# Side-chain substitutions in a minibinder for an sce7726 family protein

The target was an sce7726 family protein from Actinomycetes, possibly a single domain of it.

Target sequence: MVRDTDVRRGLRVAIESRIGDGRHLLVPEVDIRWTVPARADALLIGERICGFEIKSDVDSLARLPRQVEAYGQVVERAYLVVGERHLLKASEIVPPWWHIWSASWRGEDVQVRETRRGRLNPAVNPVAVTSFLSRAQLTSRLSQLGETGLSSKTVDELRLLLVGRLGKRRTISFAREGMLDRVDWQRRSIVN

Starting binder: MKLEEFSPEGQREILEALVEFPMPNFNKVGRENRDAILKAAAEIAKDDPEFGAKILARVEAAR

Predicted complex (target, then binder):
């Protein structure tokens, strides 16, 4: 029977074996502060914004549907990391674009292995993704793009300006870079 | 913010963000840019009538 701490240890090993040579941060316990709030168990920021939700064998699935909605606002890929007791039921709850990794004991170690390959989030919200960035990060980029009068604008107006100037893809790419540059996240990262 | 200062592609991206995703301040942007949004919605409706209709509904709600 895997517990949360055991799953987290196995998850880190699995992530470390799969990340490439580029910049990345693995940040535990990240608040999603958008219209559907939640706390992500971990975010991996690198080539994509990846969210990880952990459901150990002793965890309830009651909050999973709301967590699916919350992650879907802000991540490019989502991973359910689930103990075998919950695998079938949790697989029915998360949509097909979610990856599923199962966690089980193998000797004294928890092995985390891919059970279902997902895909890119079809509905990631570029404005919501910028909620991970500070106002200063937004105004600095907009000023570089030639925008003026930024001090009088609300943060939501700044996010819309950014989407209008960069489009969805480049806005998300800018947000990834800004997340990688967060000093508080660099200090909290459990890889790197 | 002045919607007409953006390219047609930028305008569509802004409108998609405003219409397809919840935003706290849509009413302010809608009031400030009503004519530009209505013009953009008419052009979008030529190729995507459903999205055009969603834009119009959100503009009316922002009166």
């Amino acid at each position: 029977m895997v517990r949360d701490t055991d799953v987290r240890r196995g998850l880190r090993v699995a992530i470390e074996s799969r990340i490439g040579d580029g910049r990345h941060l693995l940040v535990p316990e990240v608040d999603i502060r958008w219209t559907v709030p939640a706390r992500a168990d971990a975010l991996l920021i690198g080539e994509r914004i990846c969210g990880f939700e952990i459901k150990s064998d002793v965890d309830s699935l009651a909050r999973l549907p709301r967590q699916v909605e919350a992650y879907g606002q802000v991540v490019e890929r989502a991973y359910l990391v689930v103990g075998e007791r919950h695998l079938l039921k949790a697989s029915e709850i998360v949509p097909p674009w979610w990856h599923i990794w199962s966690a089980s004991w193998r000797g004294e170690d928890v092995q985390v292995r891919e059970t279902r390959r997902g895909r890119l989030n079809p509905a990631v919200n570029p404005v919501a993704v910028t909620s991970f960035l500070s106002r200063a990060q937004l105004t600095s980029r907009l000023s570089q793009l030639g925008e003026t009068g930024l001090s009088s604008k609300t943060v939501d107006e700044l996010r819309l300006l950014l989407v209008g100037r960069l489009g969805k893809r480049r806005t998300i790419s800018f947000a990834r870079e800004g997340m990688l540059d967060r000093v508080d996240w660099q200090r909290r990262s459990i890889v790197n | 913010m002045k919607l007409e200062e953006f390219s047609p592609e930028g305008q569509r991206e802004i409108l998609e963000a405003l219409v397809e995703f919840p935003m706290p301040n849509f009413n302010k942007v809608g009031r400030e840019n009503r004519d530009a949004i209505l013009k953009a919605a008419a052009e979008i409706a030529k190729d995507d009538p459903e999205f055009g209709a969603k834009i119009l509904a959100r503009v009316e709600a922002a009166r």

All structures and binding effects described here were predicted, not measured.

## Lys9 and Gln25

With lysine in place of Glu9 and glutamine in place of Asn25, predicted binding was much stronger than for the starting binder, which could not be placed reliably on the target. Neither new helical residue made a consistent contact, leaving the gain unexplained. This candidate became the reference.

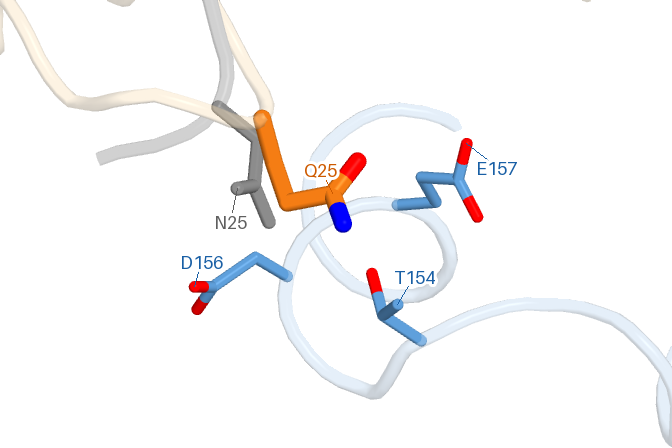
Glutamine in place of Asn25 near target Thr154, Asp156 and Glu157, with the old side chain gray, the new orange and target residues blue. Only one of the repeated predictions is pictured each time, with dashes for its possible hydrogen bonds; only those that persist from model to model count as bonds in the text.

## Tyr21

The binder received tyrosine in place of Phe21. Its modelled grip loosened sharply, and the reference stood. The loop phenylalanine had rested against target Trp34, Asn125 and Ala128, whereas tyrosine found no stable contact. The added hydroxyl may have fitted poorly in this pose.

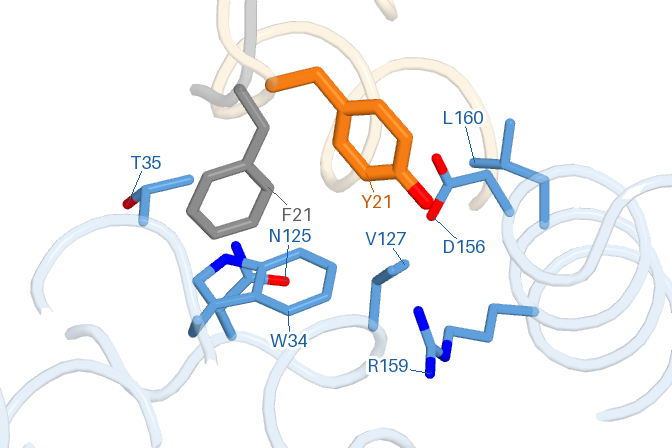
Tyrosine in place of Phe21, with target Trp34, Asn125 and Val127.

## Val17, Tyr21 and Phe29

With valine in place of Ala17, tyrosine in place of Phe21 and phenylalanine in place of Val29, predicted affinity was higher. The binder shifted, and Tyr21 now hydrogen-bonded to the backbone of target Ala123 and Val124. Position 17 moved from target Val127 to Pro126, while Phe29 packed against target Leu160, which valine had only grazed. Tyrosine's value apparently depended on its surroundings. All three substitutions entered the reference.

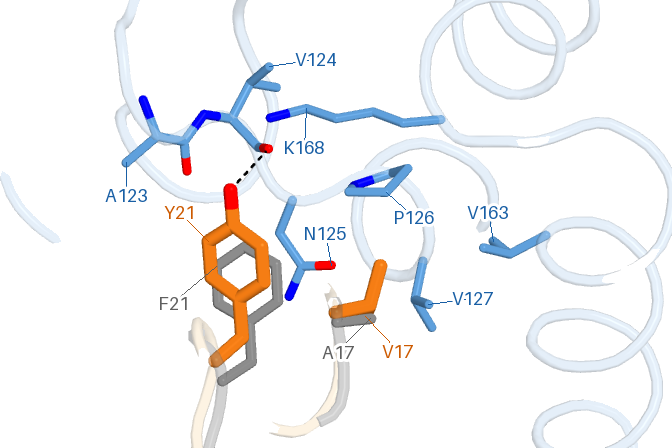
Tyrosine in place of Phe21 and valine in place of Ala17 near target Ala123 to Val127, with the old binder overlaid on the new pose.

## Leu30

Computed binding with leucine in place of Gly30 was stronger. Neither residue engaged the target, but binder Glu16 gained a salt bridge to target Lys168, and binder Val17 and Leu18 reached target Lys168 and Leu160, respectively. Leucine favors helices more than glycine and may have steadied the second helix. It was carried forward.

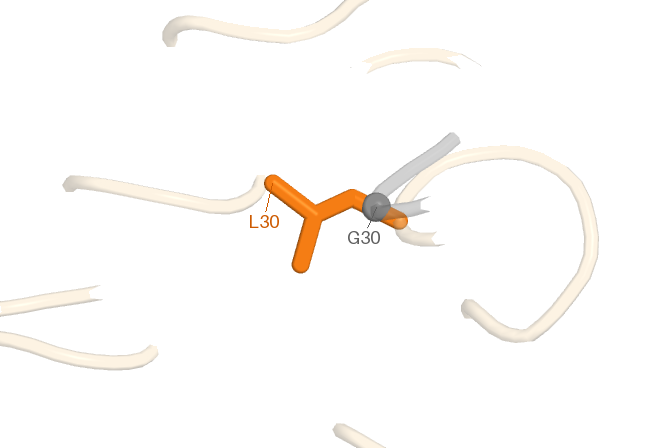
Leucine in place of Gly30, with no target residue close enough to draw.

## Gln23

The next candidate carried glutamine in place of Met23. Its predicted hold weakened greatly, so it was dropped. The loop methionine had lain against target Trp34 and Val127, but polar glutamine held neither, suggesting a need for hydrophobic packing. Binder Glu16 also lost its salt bridge.

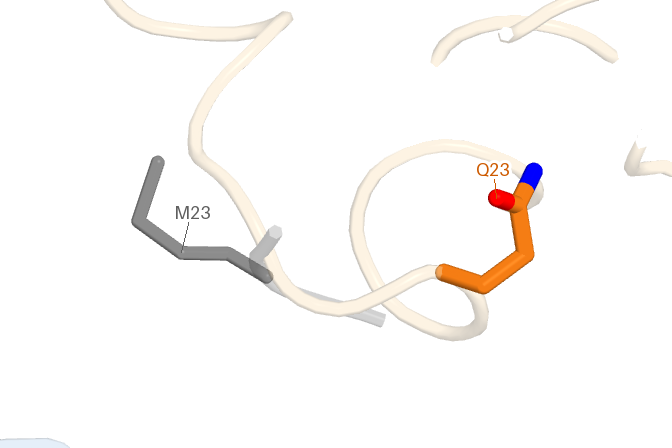
Glutamine in place of Met23, with the old binder overlaid on the new pose and no target residue close enough to draw.

## Asp13 and Gln23

With aspartate in place of Glu13 and glutamine in place of Met23, expected affinity was far below that of the reference, which remained. The shorter acid still touched target Gly167 but lost its packing and backbone hydrogen bond with Lys168. Gln23 again lacked contacts and could have caused the drop by itself.

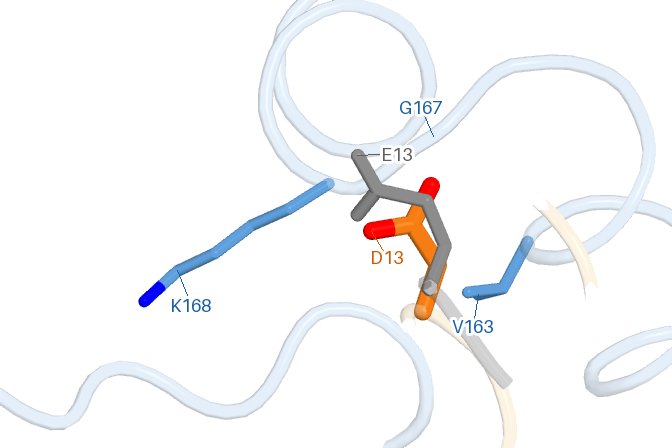
Aspartate in place of Glu13, with target Val163, Gly167 and Lys168.

## Tyr6, Lys14 and Leu21

Predicted binding with tyrosine in place of Phe6, lysine in place of Ile14 and leucine in place of Tyr21 was much weaker, and no reliable pose emerged. Lysine put a charge where isoleucine had covered target Leu160 and Gly164, and leucine lacked tyrosine's hydrogen-bonding hydroxyl. Either could have contributed, and none of the three was kept.

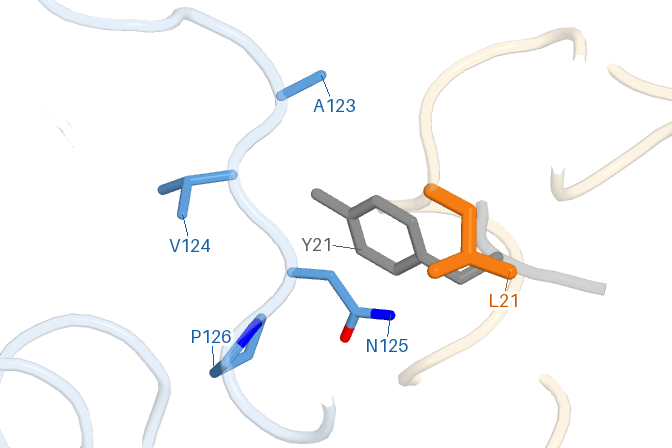
Leucine in place of Tyr21, with target Ala123 to Pro126.

## Tyr6 and Tyr26

The binder took tyrosine in place of Phe6 and tyrosine in place of Phe26. Its computed grip loosened, and the reference stayed. Tyr6 retained target Leu161 but lost Gly164 and Arg165. Tyr26 kept its packing on target Val127, Asp156 and Leu160 and added a hydrogen bond to the Asp156 backbone, which evidently did not offset the pair's costs.

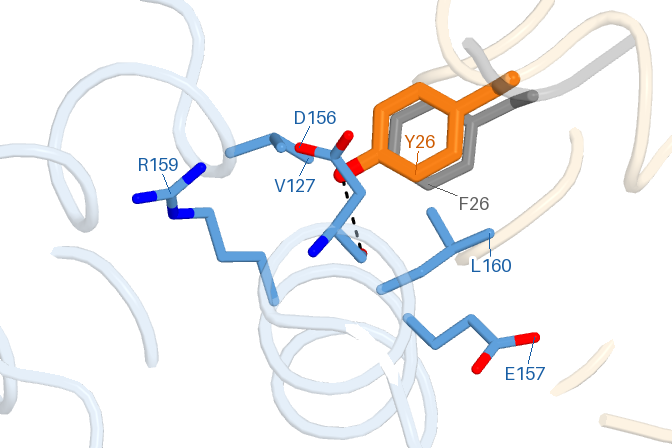
Tyrosine in place of Phe26, with target Val127, Asp156 and Leu160.

## Asp13 and Arg17

With aspartate in place of Glu13 and arginine in place of Val17, predicted affinity fell steeply, and the candidate was discarded. Its placement was uncertain. Valine had nestled against target Pro126 and Lys168, where a long, positive side chain may have been crowded or repelled, though aspartate's share was unknown.

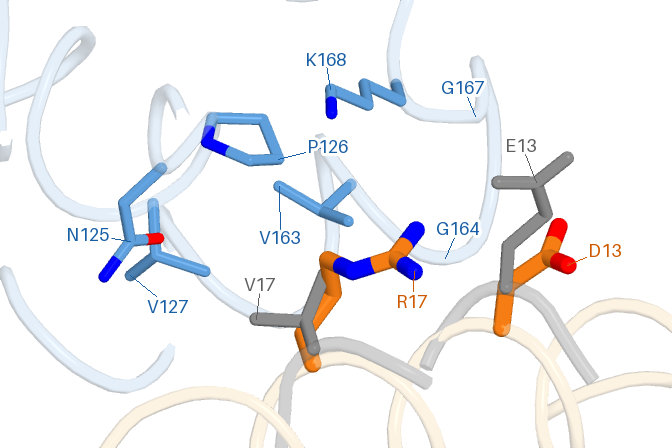
Arginine in place of Val17 and aspartate in place of Glu13, with target Pro126, Gly167 and Lys168.

## His1 and Ile17

Modelled binding with histidine in place of Met1 and isoleucine in place of Val17 was far weaker, leaving the reference unchanged. Histidine touched target Lys153 instead of Leu160 and Leu161, probably sacrificing hydrophobic cover. Isoleucine kept target Pro126 but lost Lys168, as did binder Glu16 its salt bridge.

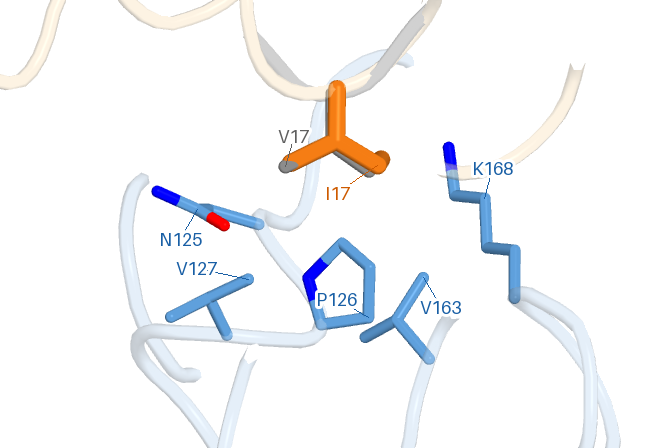
Isoleucine in place of Val17, with target Pro126, Val163 and Lys168.

## Val18, Phe23 and Ser29

This candidate had valine in place of Leu18, phenylalanine in place of Met23 and serine in place of Phe29. Its predicted hold slackened greatly, and it was set aside. Val18 still reached target Leu160, but little Ser29 only brushed it, and Phe23 exchanged target Val127 for Thr35. Binder Glu32 also approached the like-charged target Glu157. Reduced packing and repulsion were both plausible causes.

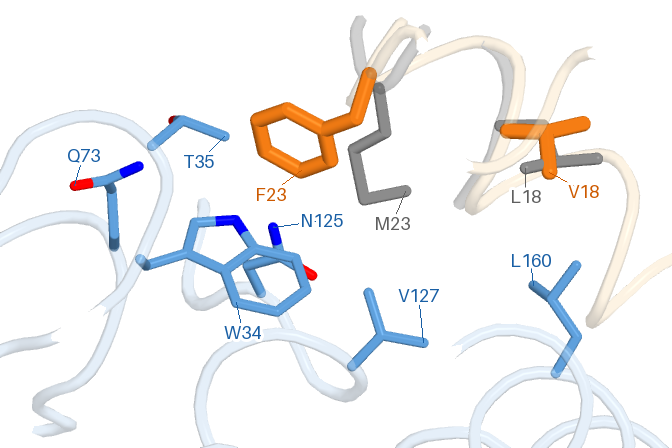
Phenylalanine in place of Met23 and valine in place of Leu18, with target Trp34, Thr35, Val127 and Leu160.

## Phe3 and Thr10

With phenylalanine in place of Leu3 and threonine in place of Gly10, computed affinity was higher, and this became the reference. Position 3 still made no lasting contact. Threonine, in the first helix, packed against target Gly164 and Arg165, perhaps filling space glycine had left, although its effect was not isolated. Binder Phe6 gave up those two contacts, and binder Glu13 lost its hydrogen bond to target Lys168.

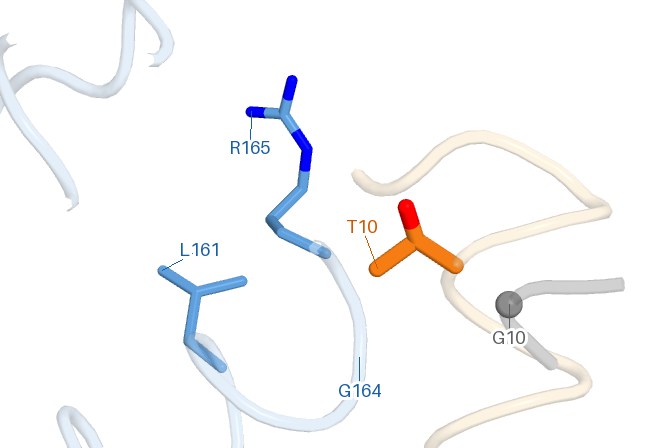
Threonine in place of Gly10, with target Leu161, Gly164 and Arg165.

## Asp13, Leu23 and Lys25

Predicted binding with aspartate in place of Glu13, leucine in place of Met23 and lysine in place of Gln25 was much weaker, so the reference held. Asp13 kept target Gly164, while Leu23 traded target Trp34 for Asn125. Lys25 reached target Trp34 and Thr35 and formed a salt bridge with Asp156, but nearby positive Arg159 may have undercut that attraction.

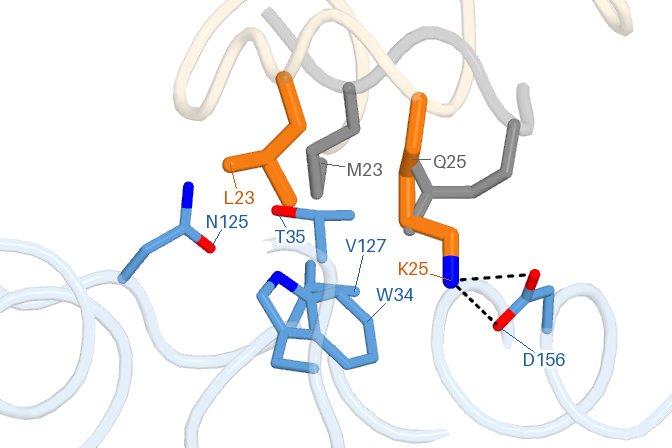
Lysine in place of Gln25 and leucine in place of Met23, with target Trp34, Val127 and Asp156.

## Trp14, Lys17 and Met25

The binder was given tryptophan in place of Ile14, lysine in place of Val17 and methionine in place of Gln25. Its modelled grip loosened drastically, with no dependable pose, and it was not retained. Tryptophan may have been too bulky beside target Gly164, and lysine too polar for Pro126, Val127 and Val163.

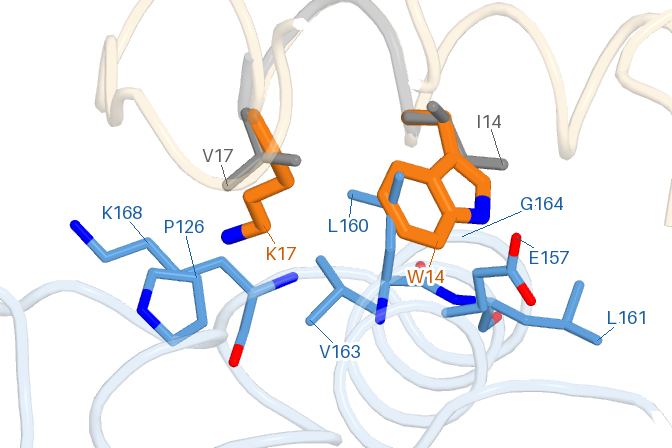
Lysine in place of Val17 and tryptophan in place of Ile14 near target Pro126, Leu160 and Gly164, overlaid on the earlier pose.

## Leu14

With leucine in place of Ile14, expected affinity was lower, and isoleucine stayed. Both touched target Leu160 and Gly164, but binder Met1, Thr10 and Val17 each lost a contact. The different branching may have disturbed the helix's seating.

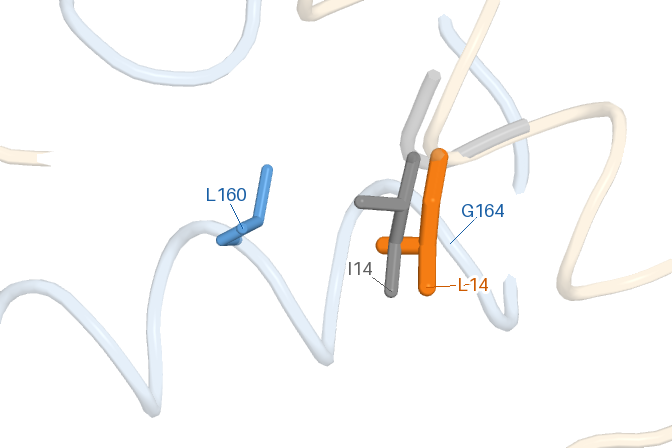
Leucine in place of Ile14, with target Leu160 and Gly164.

## What the predictions favored

The best design was the candidate that introduced Phe3 and Thr10, retaining Lys9, Val17, Tyr21, Gln25, Phe29 and Leu30. It had a confidently modelled interface and far stronger predicted binding than the start.

Final binder: MKFEEFSPKTQREILEVLVEYPMPQFNKFLRENRDAILKAAAEIAKDDPEFGAKILARVEAAR

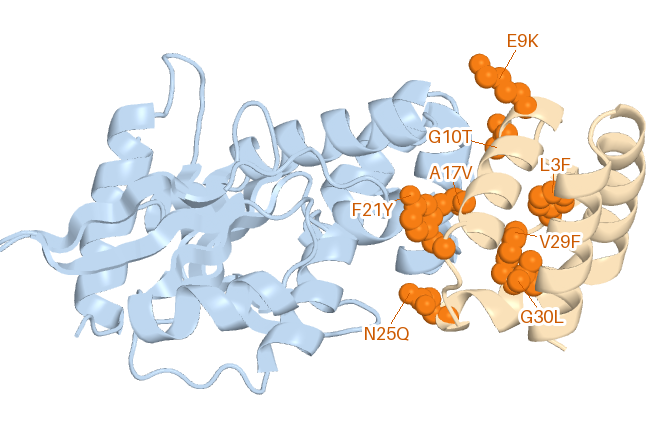
The final complex, with the target pale blue, the binder pale orange and substituted side chains as orange spheres.

The predictions favored hydrophobic cover of target Leu160 by binder Met1, Ile14, Leu18, Phe26 and Phe29, and of target Leu161 by Phe6. Compact, branched binder residues suited the close approaches: Thr10 and Ile14 at target Gly164, and Val17 at target Pro126, Val127 and Val163. In the binder's loop, Met23 supplied flexible, nonpolar packing on target Trp34 and Val127, while Tyr21, in the shifted pose, offered a ring and hydrogen bonds to target Lys168 and the Val124 backbone. Away from the interface, leucine was preferred to glycine at binder position 30.

Glutamine at binder position 23 and leucine at 14 were each disfavored alone. Positive charges at 14 or 17, tryptophan at 14, aspartate at 13 and serine at 29 also looked best avoided, though each was tried only alongside other substitutions.